The target is an Fe/B12 periplasmic-binding domain-containing protein from unclassified Deltaproteobacteria.

Target sequence: MTNPSDTAGILKSILHIGEITNREKEAGKLVEKLQKRLNNIAEQIKHKSKPRVFFQIGLEPVITVGKGTLINETIERAGGVNVAGLDTARYPRYSAEGIMQASPEIVLFAPMIHDKEFTAVKKFWQEFKGIPAVKNNKIYPVNTDLISRASPRIVDAIEKMALIFHPDIKKSIP

Starting minibinder sequence: SREEQIRMLEKAIRYFERYGGPPELIEAYKALLEQVKKGEVDDEEYERKNEAIFDMYEPSLDQ

Modelled complex:
Amino acid sequence: MTNPSDTAGILKSILHIGEITNREKEAGKLVEKLQKRLNNIAEQIKHKSKPRVFFQIGLEPVITVGKGTLINETIERAGGVNVAGLDTARYPRYSAEGIMQASPEIVLFAPMIHDKEFTAVKKFWQEFKGIPAVKNNKIYPVNTDLISRASPRIVDAIEKMALIFHPDIKKSIP
Amino acid sequence: SREEQIRMLEKAIRYFERYGGPPELIEAYKALLEQVKKGEVDDEEYERKNEAIFDMYEPSLDQ
Repeated sequence: MTNPSDTAGILKSILHIGEITNREKEAGKLVEKLQKRLNNIAEQIKHKSKPRVFFQIGLEPVITVGKGTLINETIERAGGVNVAGLDTARYPRYSAEGIMQASPEIVLFAPMIHDKEFTAVKKFWQEFKGIPAVKNNKIYPVNTDLISRASPRIVDAIEKMALIFHPDIKKSIP
Repeated sequence: SREEQIRMLEKAIRYFERYGGPPELIEAYKALLEQVKKGEVDDEEYERKNEAIFDMYEPSLDQ
């Protein structure tokens, strides 16, 4: 494990760099703010049923995120269940049969290479009309900048995912 | 002092490069390091810039 691979490590690194740069007060305030936002989300979702989530990062082949990834933790903290969350491969491939068996209720996609291919991703998923995510049109793009780096911006990603997973919750700060 | 400022900035850059800090923050620290090495900033300007760079660390955009 490295500190960049989970949210707790990100908060710890903020405090450490605050020490290095003589910005301890500012670092403490930032961590406090981020922790309050995380706690607010956790409180709002704690009694909600958790939808099954498929996070797509590749199209051909279909690639997702597994155990030990920062994205897997963000899905969990946002109140979802990553269908690949027990897979020890960091970026497992899924077959059509695997997708149908996982039966995701929500599909998120963050193509590592193209916002422009939203249409291709939507077209691909239309082949899986039997899964709840497709039946209920719950296929959403996510901003790769918020999830691709171990930074404080991961809390924004958690809040955005939480709103997708649980539309009746409130963001902690307008 | 100038030498203490350089040491601090180099330590911050090494930390971010090792543990994967935000690229824009790393580049800002590198730019400030070069200015300090060249004597282009006094202590007041240094402190203002150091604070501004750290402020970039806070989540700022909802996309």

All structures and effects on binding described here come from a prediction model, and none is measured.

## Mutant 1: Glu24 and Leu61

The starting design is the first reference, the design to beat. This mutant has leucine in place of the binder's Glu24, in helix 2, and isoleucine in place of Leu61, in its tail. Glu24 forms a salt bridge with the target's Arg153, while Leu61 grazes the target's Asp156.

The mutant is predicted to bind worse and is dropped. The model cannot place it confidently. Losing the charge pair is a plausible cause, but the two effects cannot be separated.

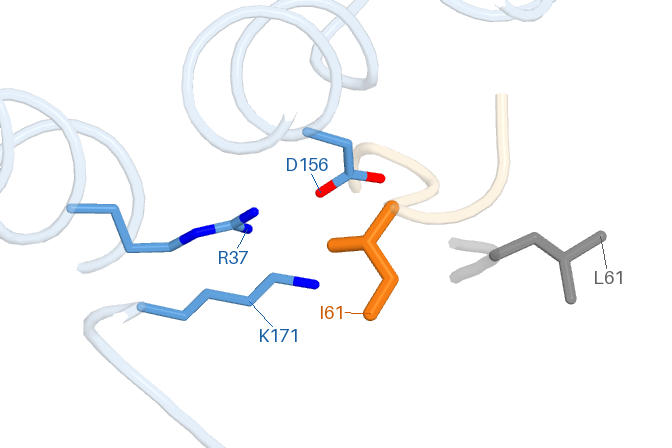
Isoleucine (orange) in place of Leu61 (gray), overlaid on the earlier pose, with the target's Arg37, Asp156 and Lys171 (blue). Throughout, dashed lines are the polar contacts of just the one model drawn; the description keeps to bonds found in a majority of the models.

## Mutant 2: Tyr19 and Glu51

Histidine goes in place of Tyr19 in helix 1, and alanine in place of Glu51 in helix 3. Tyr19 brushes the target's Pro4. Glu51 rests against the target's Arg23, but also lies near its Glu26, another negative charge.

The result is a large predicted gain, and this mutant becomes the reference. His19 lightly touches the target's Asn3 and Pro4, Ala51 only skims its Arg23, and the binder's Pro22 now meets the target's Ser151. Relief of repulsion from Glu26 may help, though histidine could also contribute.

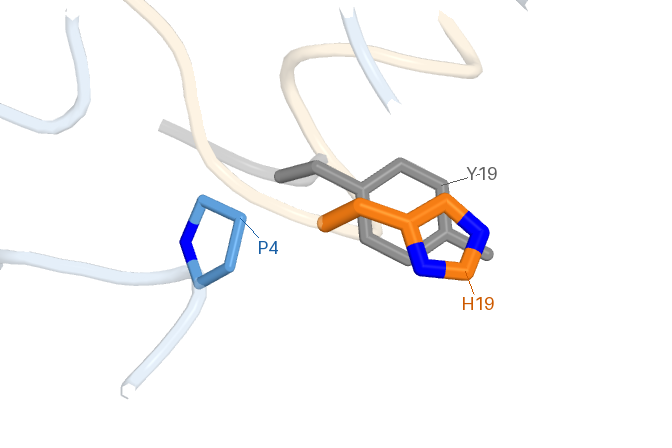
Histidine in place of Tyr19, with the target's Pro4.

## Mutant 3: Pro22

The substitution is lysine in place of Pro22, the loop residue just before helix 2 that lies against the target's Ser151.

This is expected to be a much weaker binder, so proline stays. Lys22 sits near the target's positively charged Arg153. The binder's Gly20 gains a backbone hydrogen bond to the target's Arg149, but binder residues Tyr15 and Phe54 lose contact with the target's Ser13 and Gly18, respectively. Charge repulsion and a less rigid loop probably outweigh the new bond.

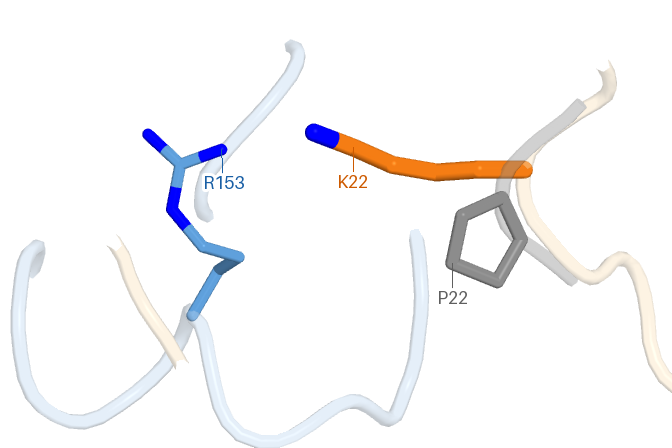
Lysine in place of Pro22, with the old binder overlaid on the new pose and the target's Arg153.

## Mutant 4: Asp62

This mutant carries tyrosine in place of Asp62, a tail residue with no stable target contact.

The substitution is predicted to be helpful and joins the reference. Tyr62 finds no lasting partner either, so the contacts do not explain the gain.

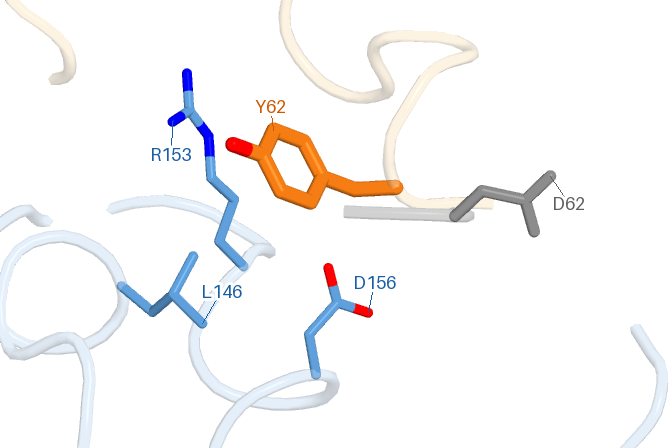
Tyrosine in place of Asp62, with the old binder overlaid on the new pose and the target's Leu146, Arg153 and Asp156.

## Mutant 5: Glu27 and Lys38

Asparagine is put in place of both Glu27 and Lys38, helix 2 residues that have no consistent contact with the target.

By the model, the mutant is far less likely to bind, and neither substitution is kept. The asparagines also stay off the interface, yet the binder's Pro22 loses its contacts with the target's Ala150 and Ser151. Asparagine is a poor helix former, so a less stable helix 2 may disturb the preceding loop.

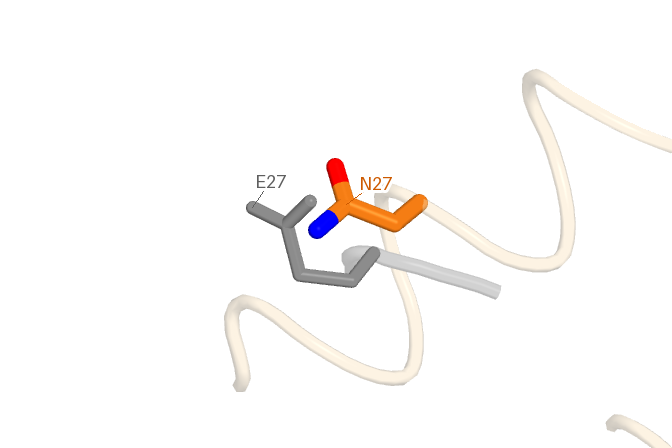
Asparagine in place of Glu27, with no target residue close enough to draw.

## Mutant 6: Glu24 and Glu58

Here the binder has aspartate in place of Glu24 and leucine in place of Glu58, just past helix 3. In the current reference, Glu24 pairs with the target's Arg149. Glu58 lies against the target's Leu30 and forms a salt bridge with its Lys33.

The predicted loss is large, and the reference stands. No reliable binding position emerges. Both salt bridges are at risk, since aspartate has a shorter reach and leucine has no charge.

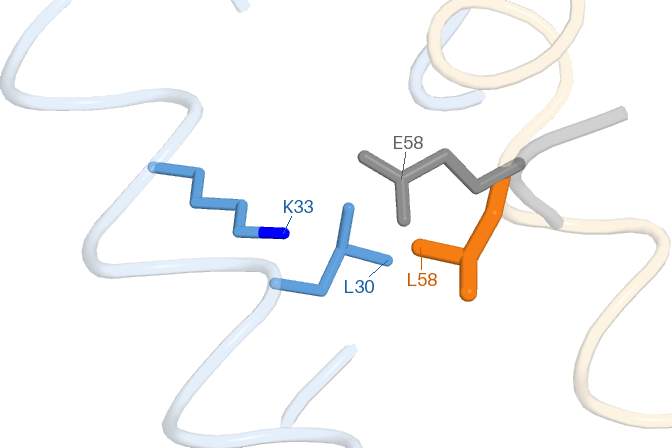
Leucine in place of Glu58, with the target's Leu30 and Lys33.

## Mutant 7: Gly20 and Phe54

The substitutions are aspartate in place of Gly20, in the first loop, and asparagine in place of Phe54, in helix 3. Gly20 just reaches the target's Ala150, whereas Phe54 nestles among its Ile17, Gly18, Arg23, Glu26 and Ala27.

This mutant is predicted to bind far worse and is set aside. Its placement is uncertain. A small polar side chain probably cannot fill the ring's space, and the loop may also need glycine's flexibility.

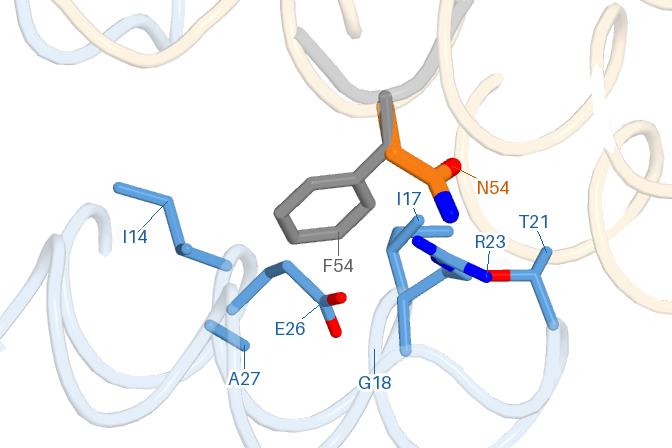
Asparagine in place of Phe54, overlaid on the earlier pose, with target residues including Ile17, Gly18, Arg23, Glu26 and Ala27.

## Mutant 8: Lys38 and Glu58

Asparagine in place of Lys38 is combined with leucine in place of Glu58. Lys38 has no regular target partner, while Glu58 contacts the target's Leu30 and Lys33.

The pair is predicted to be very harmful and is discarded. The model settles on no dependable arrangement. Each substitution has already appeared in a mutant with a large predicted loss, so either could be responsible.

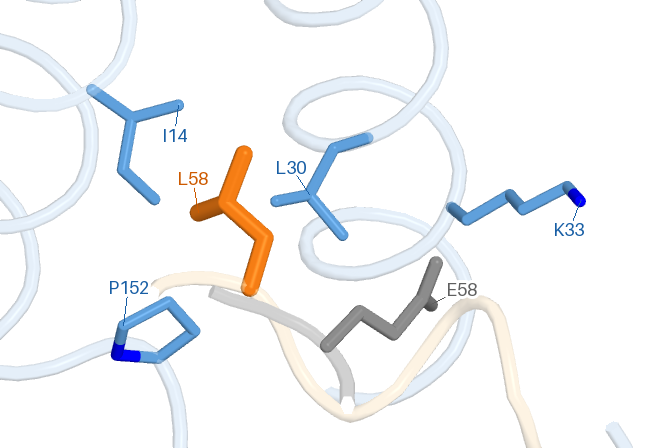
Leucine in place of Glu58, with the target's Ile14, Leu30, Lys33 and Pro152.

## Mutant 9: Ala28 and Glu58

This mutant has glycine in place of Ala28, a helix 2 residue with no sustained target contact. It also has leucine in place of Glu58, the partner of the target's Lys33.

A much weaker binder is expected, leaving the reference unchanged. Again the complex cannot be modelled with confidence. Glycine can loosen a helix, but the recurring Leu58 is the likelier cause.

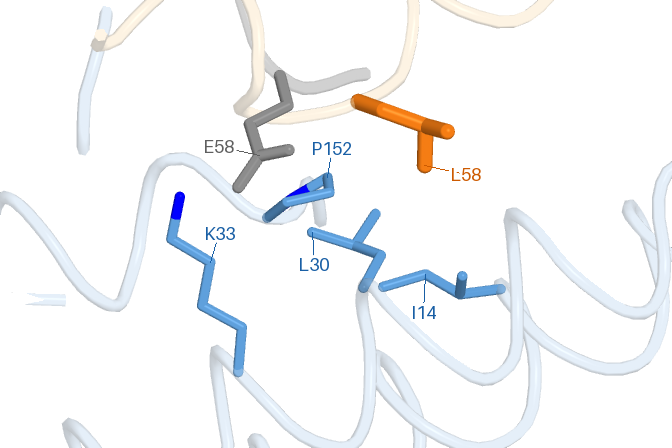
Leucine in place of Glu58, shown with target residues Ile14, Leu30, Lys33 and Pro152.

## Mutant 10: His19 and Tyr62

Tyrosine returns in place of His19, alongside phenylalanine in place of Tyr62. His19 lightly touches the target's Thr2, Asn3 and Pro4, and Tyr62 has no stable contact.

The model makes this mutant far less likely to bind, and it is not kept. It has no trustworthy pose. The reference's sparse contacts at these positions do not explain so large an effect.

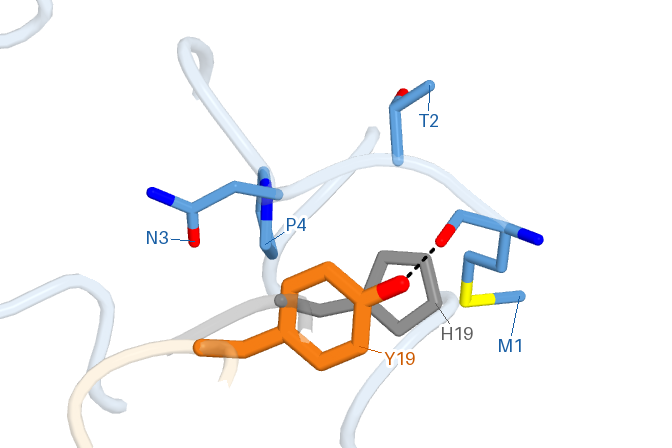
Tyrosine in place of His19, with the target's Met1, Thr2, Asn3 and Pro4.

## Mutant 11: Ala12 and Tyr62

The binder takes leucine in place of Ala12, in helix 1, and tryptophan in place of Tyr62. Ala12 grazes the target's Ile17, Ile20 and Thr21, while Tyr62 makes no lasting contact.

A large predicted loss follows, so both original residues stay. The model is unsure where the mutant sits. Leucine may be too bulky where helix 1 closely approaches the target, although tryptophan may share the blame.

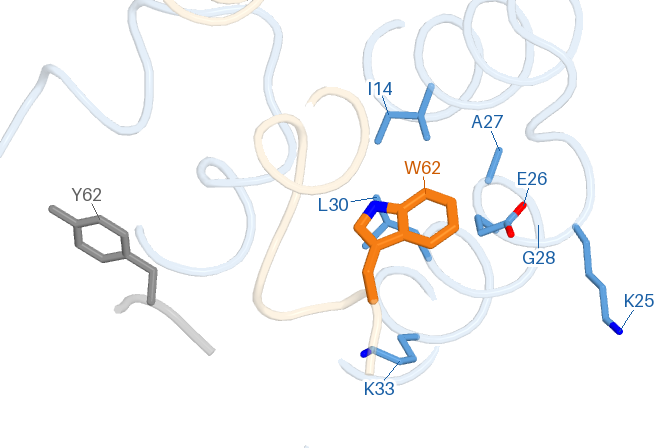
Tryptophan in place of Tyr62, overlaid on the earlier pose, with target residues including Ile14, Glu26, Leu30 and Lys33.

## Mutant 12: Glu58

The only substitution is leucine in place of Glu58, which rests on the target's Leu30 and pairs with its Lys33.

The mutant is predicted to bind much worse, and glutamate is retained. With no confident placement here either, Leu58 alone could account for mutants 6, 8 and 9. Leucine might seem a good match for the target's Leu30, but glutamate can both lay its carbon chain there and offer Lys33 an opposite charge.

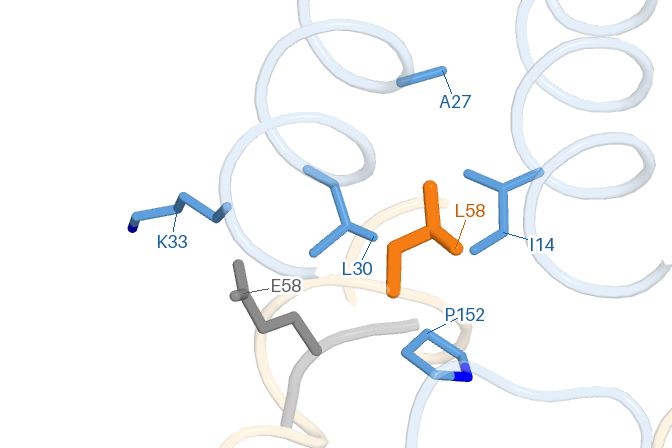
Leucine in place of Glu58, with the target's Ile14, Ala27, Leu30, Lys33 and Pro152.

## Mutant 13: His19

Tyrosine in place of His19 now appears by itself. The histidine makes only glancing contact with the target's Thr2, Asn3 and Pro4.

The substitution is predicted to be harmful, so histidine stays. Tyr19 lies against the target from Met1 to Pro4 and hydrogen-bonds to the Met1 backbone, while the binder's Pro22 loses the target's Ala150. Extra contact with a probably flexible chain end may be worth less than a well-seated loop. The milder loss suggests that Phe62 also contributes in mutant 10.

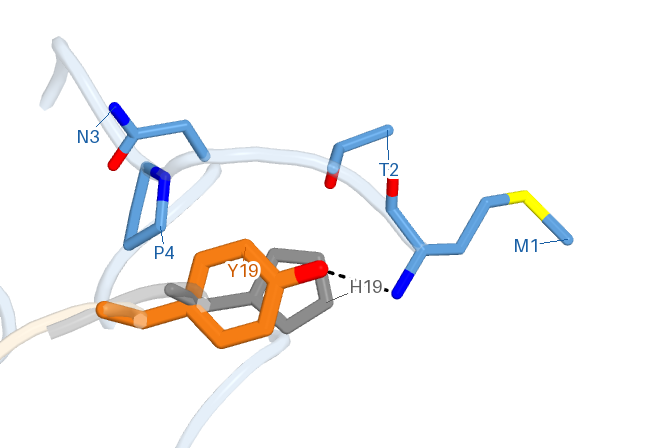
Tyrosine in place of His19, shown with target residues Met1 through Pro4.

## Mutant 14: Ala28 and Tyr46

This mutant pairs glycine in place of Ala28, in helix 2, with phenylalanine in place of Tyr46, in helix 3. Neither original residue touches the target consistently.

It is expected to be a stronger binder and becomes the reference. The new residues also lack stable target contacts, but the binder's Met8 now reaches the target's Ile20. A small adjustment of the helices may be responsible, though neither substitution can be credited alone.

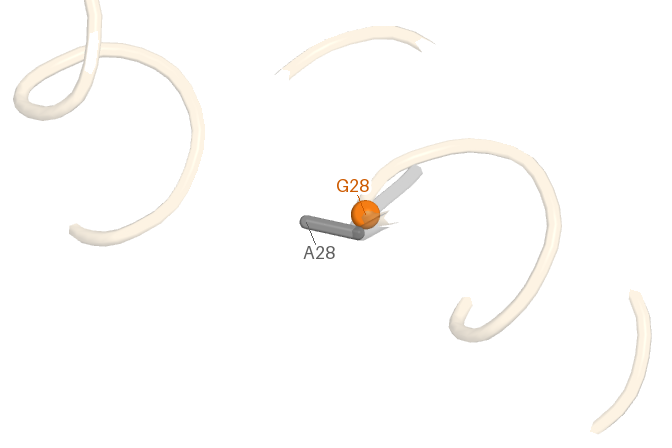
Glycine in place of Ala28, with no target residue near enough to show.

## Mutant 15: Ala51 and Phe54

Tryptophan goes in place of both Ala51 and Phe54 in helix 3. Ala51 skims the target's Arg23, and Phe54 sits among its Ile17, Gly18, Arg23, Glu26 and Ala27.

The mutant is far less likely to bind, by the model, and is dropped. No convincing pose is found. Two bulky rings a helical turn apart probably overcrowd a site that phenylalanine already fills.

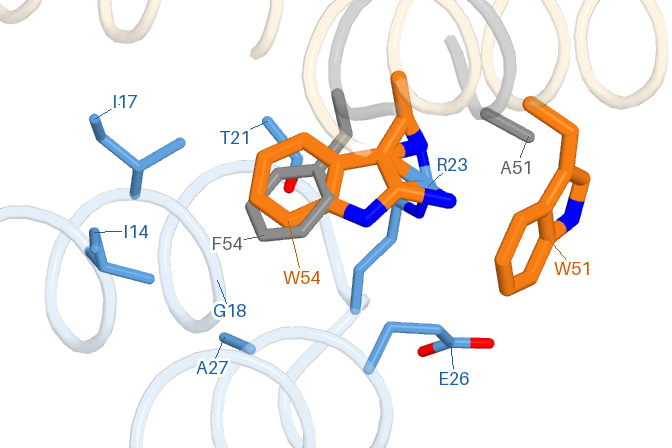
Tryptophan in place of Ala51 and Phe54, with target residues including Ile17, Gly18, Arg23, Glu26 and Ala27.

## Mutant 16: Tyr57 and Glu58

The substitutions are asparagine in place of Tyr57, at the end of helix 3, and lysine in place of Glu58. Tyr57 covers the target's Ile14, Ile17, Leu30 and Pro152, and Glu58 engages its Leu30 and Lys33.

The predicted loss is large, and the reference stays. Asn57 keeps only the target's Pro152, and Lys58 has no stable partner. The binder's Tyr15 and Tyr29 lose the target's Ile17, though Tyr15 gains a hydrogen bond to the target's Ser13. The binder's Met8 trades the target's Ile20 for Asn22. Uncovering a hydrophobic patch and reversing the charge that paired with Lys33 probably both hurt.

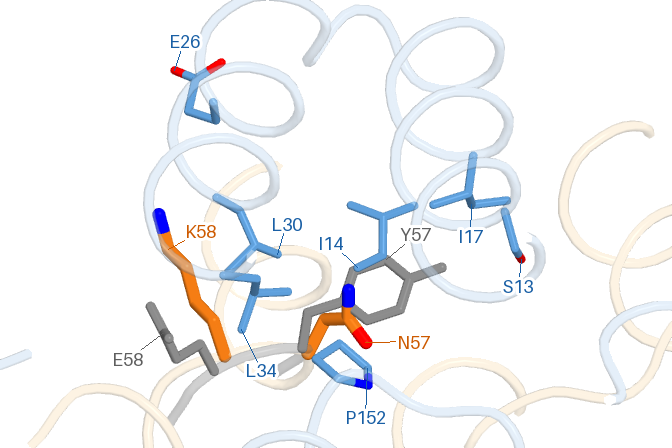
Asparagine in place of Tyr57 and lysine in place of Glu58, with target residues including Ile14, Ile17, Leu30 and Pro152.

## What the predictions favor

Mutant 14 is the best design overall, carrying His19, Gly28, Phe46, Ala51 and Tyr62. It has a confidently modelled interface and is predicted to bind far better than the starting design.

Final sequence: SREEQIRMLEKAIRYFERHGGPPELIEGYKALLEQVKKGEVDDEEFERKNAAIFDMYEPSLYQ

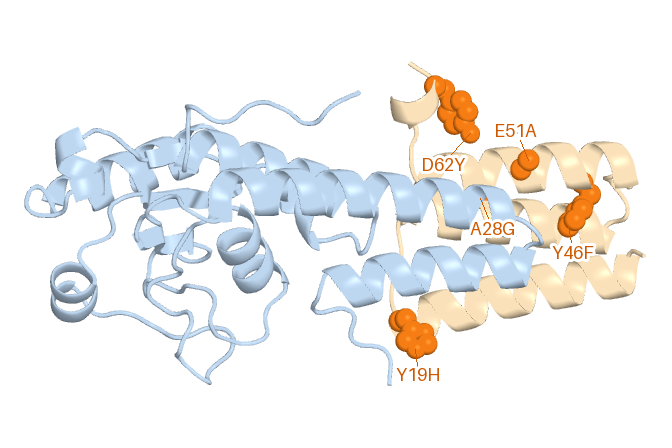
The final complex, with the target pale blue, the binder pale orange and side chains that differ from the start as orange spheres.

The predictions favor hydrophobic cover for the target's Ile14, Ile17, Ile20, Thr21 and Leu30. The binder supplies it with Met8, the carbon chain of Lys11, and the aromatic rings of Tyr15, Phe16, Tyr29, Phe54 and Tyr57. Its Asn50 adds a hydrogen bond to the backbone of the target's Thr21.

At the edges, the model favors glutamates at binder positions 24 and 58, facing the target's Arg149 and Lys33, and the binder's Pro22 and Pro23 against the target's Ser151 and Arg149. It prefers histidine to tyrosine at binder position 19, and tyrosine to aspartate at 62.

The clearest things to avoid are leucine at binder position 58 and lysine at 22. Paired substitutions also argue, less directly, against bulk at 12 and 51, enlarging Phe54, small polar residues at 54 and 57, and asparagines in helix 2.